Researcher: The target is the mRNA interferase MazF from Moorellales: MAIEAVAAGDILLIALPVHDPKGHEQEGVRPAVVVGVPQGPVRYPVVIVVPLTTRSGPWAKQNPILYQPLPPGAGGIPQASIVLIDQVRAVDVRRIKAYLGSLEEKTFEPIRSSLLKLFQKKLFYDQG

The starting design is a 64-residue minibinder: SEEEERAIVEEAMRLAFEYLGEEAAAVKLDPANRRVEFFYESGISWSMRVLGEKQIRALMESNR

Modelled complex:
Amino acid sequence: MAIEAVAAGDILLIALPVHDPKGHEQEGVRPAVVVGVPQGPVRYPVVIVVPLTTRSGPWAKQNPILYQPLPPGAGGIPQASIVLIDQVRAVDVRRIKAYLGSLEEKTFEPIRSSLLKLFQKKLFYDQG
Amino acid sequence: SEEEERAIVEEAMRLAFEYLGEEAAAVKLDPANRRVEFFYESGISWSMRVLGEKQIRALMESNR
Repeated sequence: MAIEAVAAGDILLIALPVHDPKGHEQEGVRPAVVVGVPQGPVRYPVVIVVPLTTRSGPWAKQNPILYQPLPPGAGGIPQASIVLIDQVRAVDVRRIKAYLGSLEEKTFEPIRSSLLKLFQKKLFYDQG
Repeated sequence: SEEEERAIVEEAMRLAFEYLGEEAAAVKLDPANRRVEFFYESGISWSMRVLGEKQIRALMESNR
């Protein structure tokens, strides 16, 4: 199967860049969920991804909108993982190393919903 | 060549090992199909399809 077309919901093994100065951006080779593929004529071939981690802690339960659990087997990944919504970013396609699997719509929809909430321009606090 | 395909798959395995291969009971390389499979004692397996230079180049061209 060719992977010339990357789609939202795909889980890819991606080499995330090393940053200088160091911060709390995820780095190194890890799985990430594709959450956006720019359409139409593009300047550069990038995809929008959200990385995963197998590490957990109280932070994940304290904000389950930003830190969403994926059960073992989701997207073909045998280990339970956490989707790190606040780590969303663009990566050049040259950083893609492998295709791991794809999320079913039921599993992808909460991720999409959380990203939409993250990107909203909130102008009225009572609607919170 | 077979040797080039095996090298590609082995590199991808090394890159993924910390995340994907940790605690696996067995790892199977399939260079002909560019796959690495991780098998766990539970009977679950996890596989990845490795992208080579041709596949990366094709992605770069299709998005232009």

What is the site like?

Modeller: The target's strands present L13, V29, P31 and the stretch from K97 to L100. Around them lie its helical V93 and R94 and loops carrying I3 to V6, P45, P78 and Q79. Much of this surface is nonpolar. Every structure and effect we discuss is a prediction, with no measurement behind it.

Researcher: Take the binder mutant Y19H/M48I, in helix 1 and strand 3. The starting design has no reliable placement on the target, so neither old residue has assignable contacts.

Modeller: It is a poorer predicted binder. Its placement is also uncertain, so contacts cannot explain why.

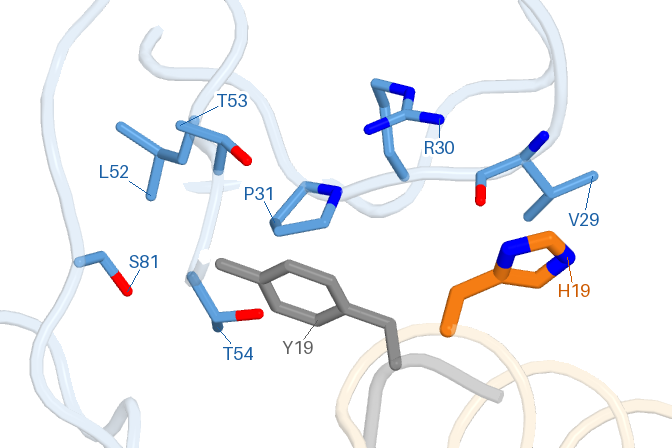
Y19H near target V29, R30 and P31, with the old side chain gray, the new one orange and target residues blue. Throughout, dashed lines are the polar contacts of just the one model drawn; only those that persist from model to model count as bonds in the text.

Researcher: What about S1G/F38L, at the N-terminus and in strand 2, again without known contacts?

Modeller: This too is predicted to diminish binding, with no settled pose to interpret. The starting design remains the parent sequence, our best so far.

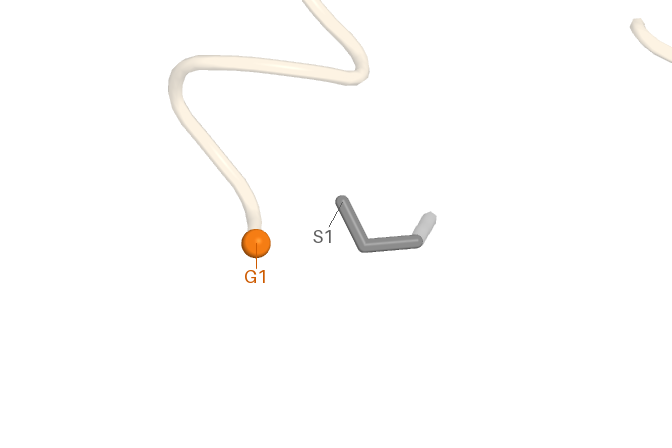
S1G, with the old binder laid onto the new pose and no target residue close enough to draw.

Researcher: And L20Y/V50Y, in helix 1 and strand 3 of that same unplaced design?

Modeller: It is a far better predicted binder and becomes the parent sequence. The binder now has a defined position, with Y20 against target P78 and Q79, and Y50 grazing target K97 and A98. A ring resting on proline may help settle the pose, but neither mutation is tested alone, and tyrosine need not be essential at either position.

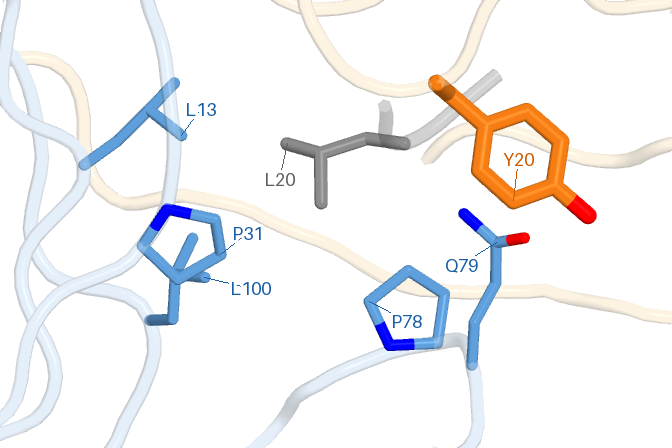
L20Y beside target P78 and Q79, with L13, P31 and L100 also drawn.

Researcher: In helix 1, Y19 now lies against target L13, V29, P31 and P78, while S47 in strand 3 skims target L100. What does Y19M/S47K do?

Modeller: It is predicted to diminish binding greatly, and the pose becomes uncertain. Flexible methionine may fail to replace a broad ring across that nonpolar patch, though the lysine could also contribute.

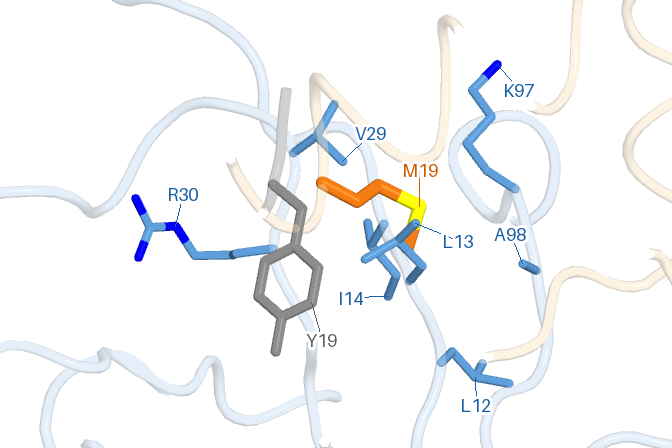
Y19M laid onto the earlier pose, near target L13, V29 and K97.

Researcher: Loop residue L51 contacts target K97 and A98, with a backbone hydrogen bond to that lysine. N63, in helix 2, lightly touches target V42, P45 and V46. How does L51F/N63L fare?

Modeller: It is a better predicted binder, and both mutations carry forward. F51 keeps those interactions and adds target E4 and I96, while L63 rests on target P45. Elsewhere, binder R34 forms a salt bridge with target E4, which binder Q55 also contacts. Binder M60 reaches target R94, although binder M48 leaves target L13. Added nonpolar contact plausibly helps, but the credit cannot be divided.

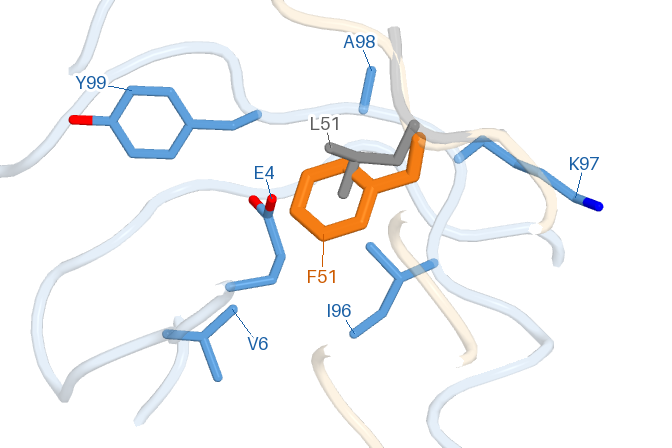
L51F among target E4, I96, K97 and A98.

Researcher: F51Y/E61I adds a hydroxyl to that ring and replaces a helix 2 glutamate with no lasting target contact. What follows?

Modeller: Predicted binding is about the same, so the parent sequence stays. Y51 keeps the backbone bond and the packing along target I96 to A98, and hydrogen bonds to target E4. Binder M48 regains target L13. The new bond may only repay the cost of taking polar groups out of water.

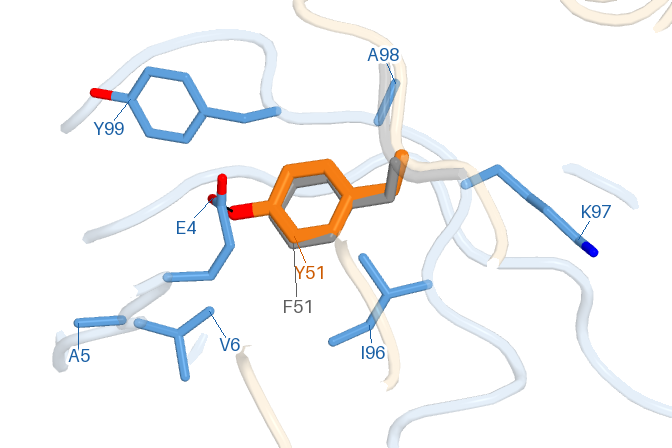
F51Y with target E4, I96, K97 and A98.

Researcher: A25, in strand 1, has no steady partner on the target, and Y50 only brushes target K97 and A98. What about A25K/Y50V?

Modeller: It is predicted to boost binding and becomes the parent sequence. K25 makes no steady contact, and the restored V50 brushes the same pair. Binder M48 recovers target L13, while binder R34 loses its salt bridge. Valine's preference for strands may help, but the contacts do not clearly explain the gain.

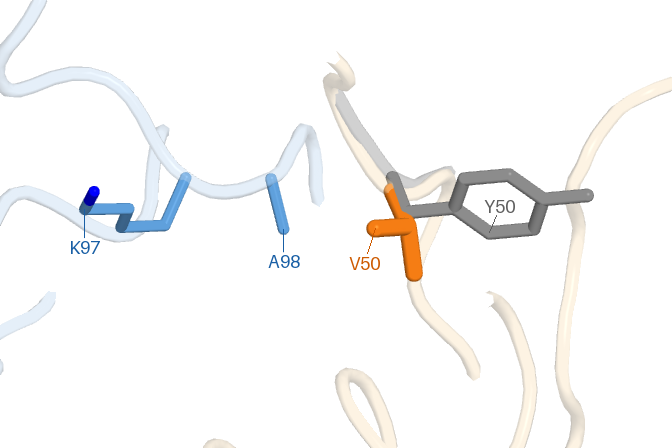
Y50V beside target K97 and A98.

Researcher: Q55, in helix 2, now lacks a steady contact, and the terminal R64 just reaches target G40. How does Q55Y/R64N compare?

Modeller: It is a poorer predicted binder. Y55 meets target I3, N64 grazes target V42, and binder F51 adds target Y99. However, binder A58 and M60 lose target E4 and R94, respectively. Accommodating the new ring may shift helix 2.

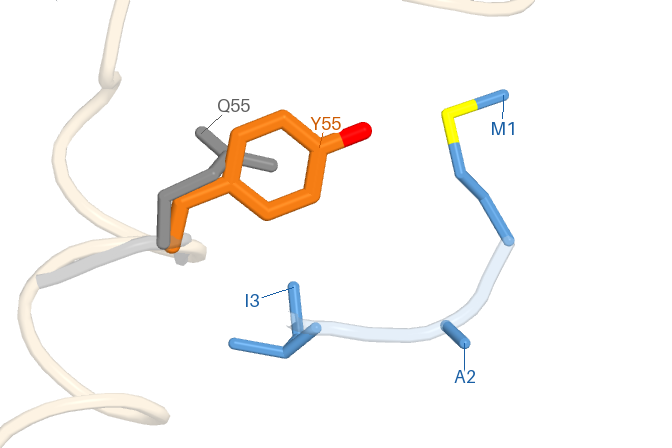
Q55Y near target M1, A2 and I3.

Researcher: M48S/R64G changes that terminal arginine along with M48, which sits against target L13 and A98. What happens?

Modeller: The result is a far poorer predicted binder with no dependable placement. Serine is probably too small and polar to cover that hydrophobic spot, though an effect of the glycine cannot be excluded.

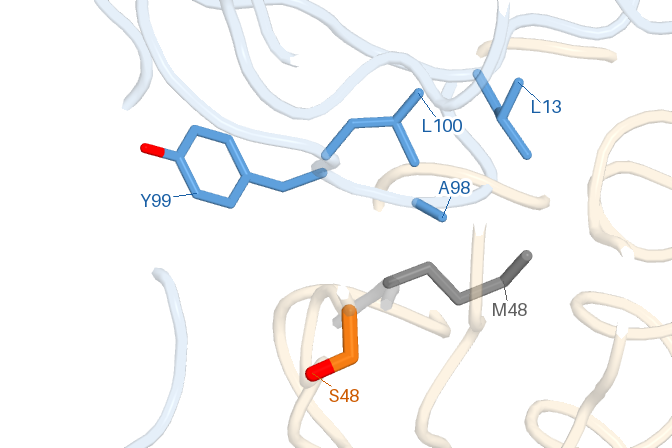
M48S laid onto the earlier pose, near target L13, A98, Y99 and L100.

Researcher: Y20 rests on target P78 and Q79, and F51 on target I96, K97 and A98. What does Y20L/F51V do?

Modeller: It leaves predicted binding essentially level and is not kept. L20 contacts the same pair. V51 retains the packing and backbone bond and adds target I3, while binder L59 loses target V93. In this background, aliphatic side chains apparently can stand in for both rings.

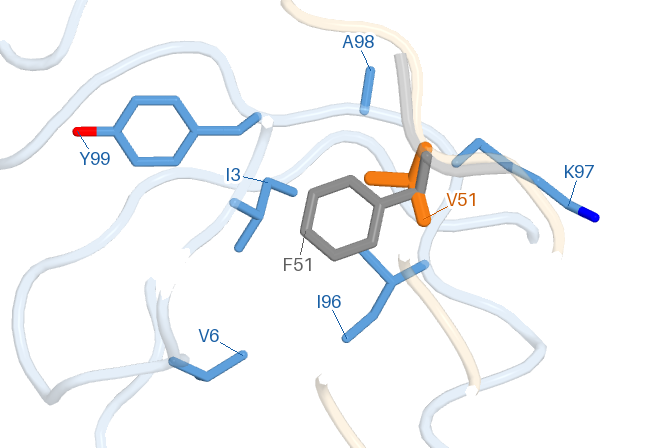
F51V with target I3, I96, K97 and A98.

Researcher: In helix 2, L59 nestles among target E4, A5, V6 and V93, and S62 skims the first two. What about L59W/S62L?

Modeller: This pair is predicted to diminish binding sharply. W59 contacts target V6 and I96 and hydrogen bonds to the target E4 backbone, while L62 meets target I3. Binder R49 gains a salt bridge to target E4, but binder A58 trades that glutamate for target I3, and binder M60 loses target R94. The added bulk may push helix 2 out of place, outweighing the new bonds.

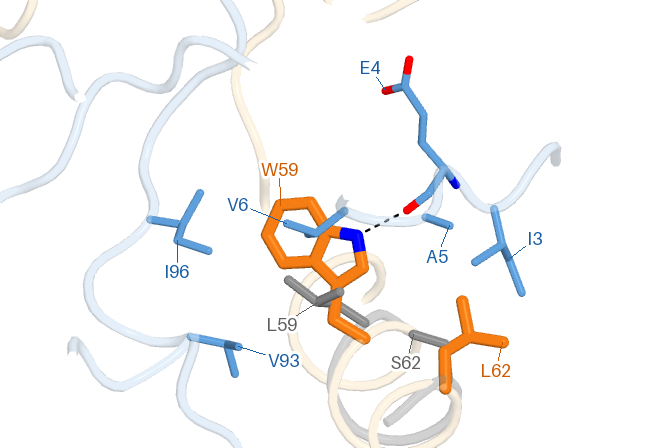
L59W/S62L near target I3 to V6, V93 and I96.

Researcher: E18, in helix 1, leans on target V29. R49, in strand 3, contacts target I3 and Y99, pairing backbones with the latter. How does E18S/R49H fare?

Modeller: Predicted binding hardly moves, and the parent sequence stands. Both replacements preserve those contacts, including the backbone hydrogen bond, which suggests neither charge is essential.

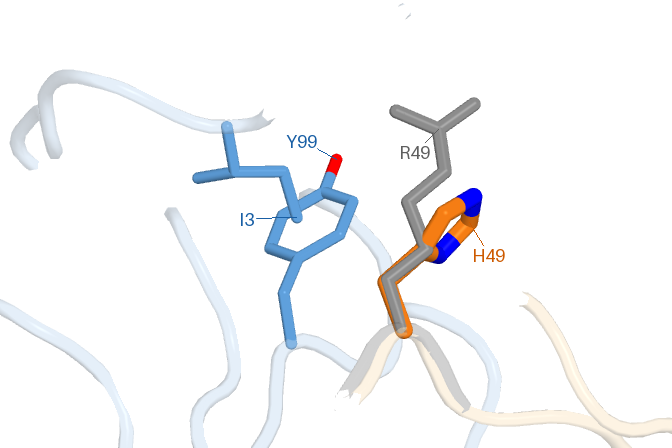
R49H beside target I3 and Y99.

Researcher: And E18N/Y20H, changing the residues against target V29 and against target P78 and Q79?

Modeller: That is a far poorer predicted binder. N18 has no steady contact, and H20 hydrogen bonds to target Q79 but leaves the proline. Binder Y19 loses target L13 and P78 and meets target T54, while binder I44 and M48 gain target P78 and L100, respectively. Helix 1 seems to slip from its nonpolar patch, and either mutation could be responsible.

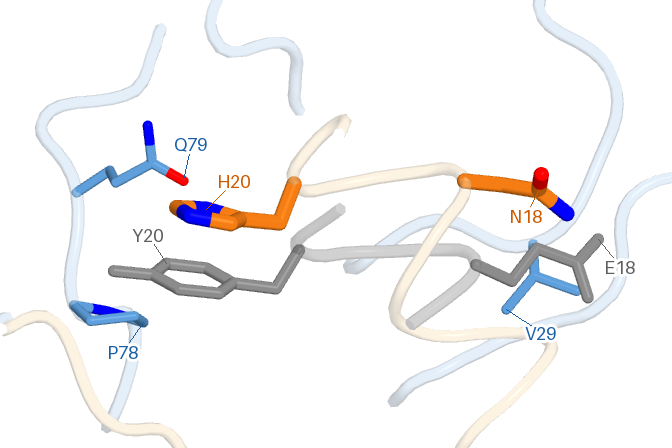
E18N/Y20H with target V29, P78 and Q79.

Researcher: A32W/R64N alters a loop alanine without steady contacts and the arginine grazing target G40. What is the effect?

Modeller: It is a comparable predicted binder and is not adopted. W32 finds no lasting partner, and N64 only brushes target P41 and V42. Both positions appear peripheral.

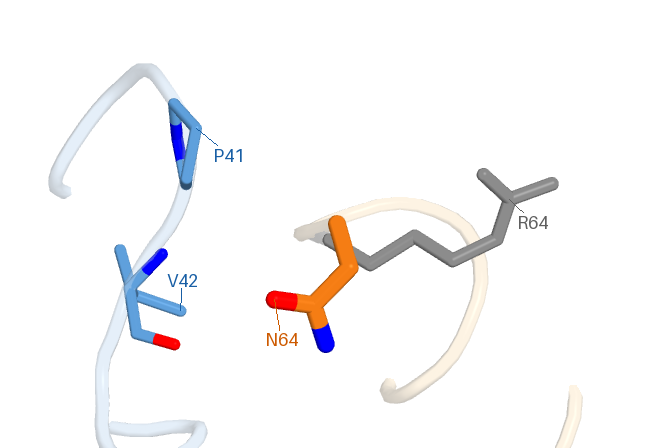
R64N near target P41 and V42.

Researcher: Loop residue N33 makes no stable contact, and I44, in strand 3, lightly touches target P78. What about N33R/I44T?

Modeller: Binding is predicted to stay much the same, so neither carries forward. R33 remains unengaged and T44 still grazes the proline, a contact probably too marginal to demand a hydrophobic residue.

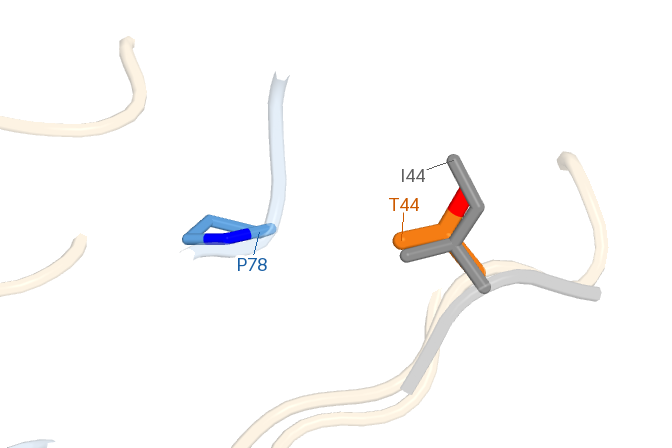
I44T beside target P78.

Researcher: M13K/N33R pairs that loop mutation with one in helix 1, where M13 also lacks a steady target contact. How does it compare?

Modeller: Predicted binding is roughly unchanged, and the parent sequence stays. Neither new residue engages the target steadily. Binder R34 forms a salt bridge with target E4, and binder R35 hydrogen bonds to the target L100 backbone, without evident benefit.

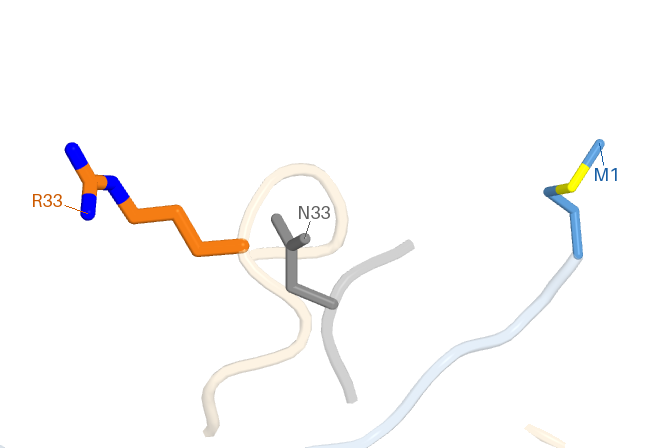
N33R near target M1.

Researcher: F51 lies along target I96 to A98 with its backbone bond, and M60, in helix 2, covers target P45, V93 and R94. What does F51D/M60I do?

Modeller: It is predicted to diminish binding severely, leaving no reliable pose. Leucine, phenylalanine, tyrosine and valine all pack at position 51, whereas aspartate would likely bury a charge near target E4. Branched isoleucine may also fit poorly at position 60.

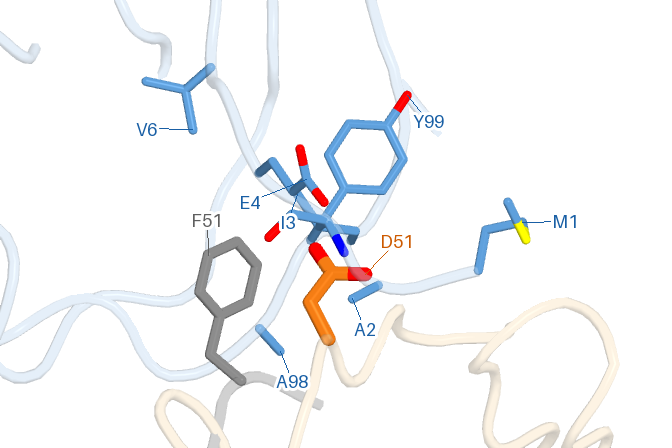
F51D laid onto the earlier pose, near target I3, E4, V6 and A98.

Researcher: Which design comes out best overall?

Modeller: The one carrying L20Y/A25K/L51F/N63L, a far better predicted binder than the start, with a confidently modelled interface: SEEEERAIVEEAMRLAFEYYGEEAKAVKLDPANRRVEFFYESGISWSMRVFGEKQIRALMESLR

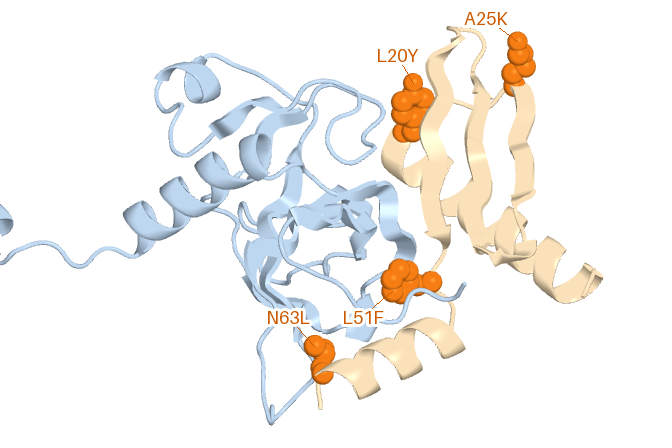
The whole final complex, with the target pale blue, the binder pale orange and side chains that differ from the start as orange spheres.

Researcher: What does this target want from a binder?

Modeller: The predictions favor nonpolar packing around a short backbone pairing. Binder R49 and F51 hydrogen bond to the backbones of target Y99 and K97, beside binder M48 on target L13 and A98, and binder W46 on target P78 and L100. Position 48 appears to need a sizeable hydrophobic side chain, and 51 an aromatic or aliphatic one.

In helix 1, they favor aromatic Y19 over target L13, P31 and P78, with tyrosine or leucine at 20. In helix 2, they favor hydrophobic I56, L59, M60 and L63 across target V6, P45, V93 and R94. Binder positions 13, 32, 33 and 44 appear tolerant.

Because the mutations come in pairs, the cautions are inferences: avoid losing the ring at 19, histidine at 20, a small polar residue at 48, aspartate at 51, and extra bulk at 55, 59 and 62. Added hydrogen bonds and salt bridges do not reliably improve predicted binding, especially when existing packing is lost.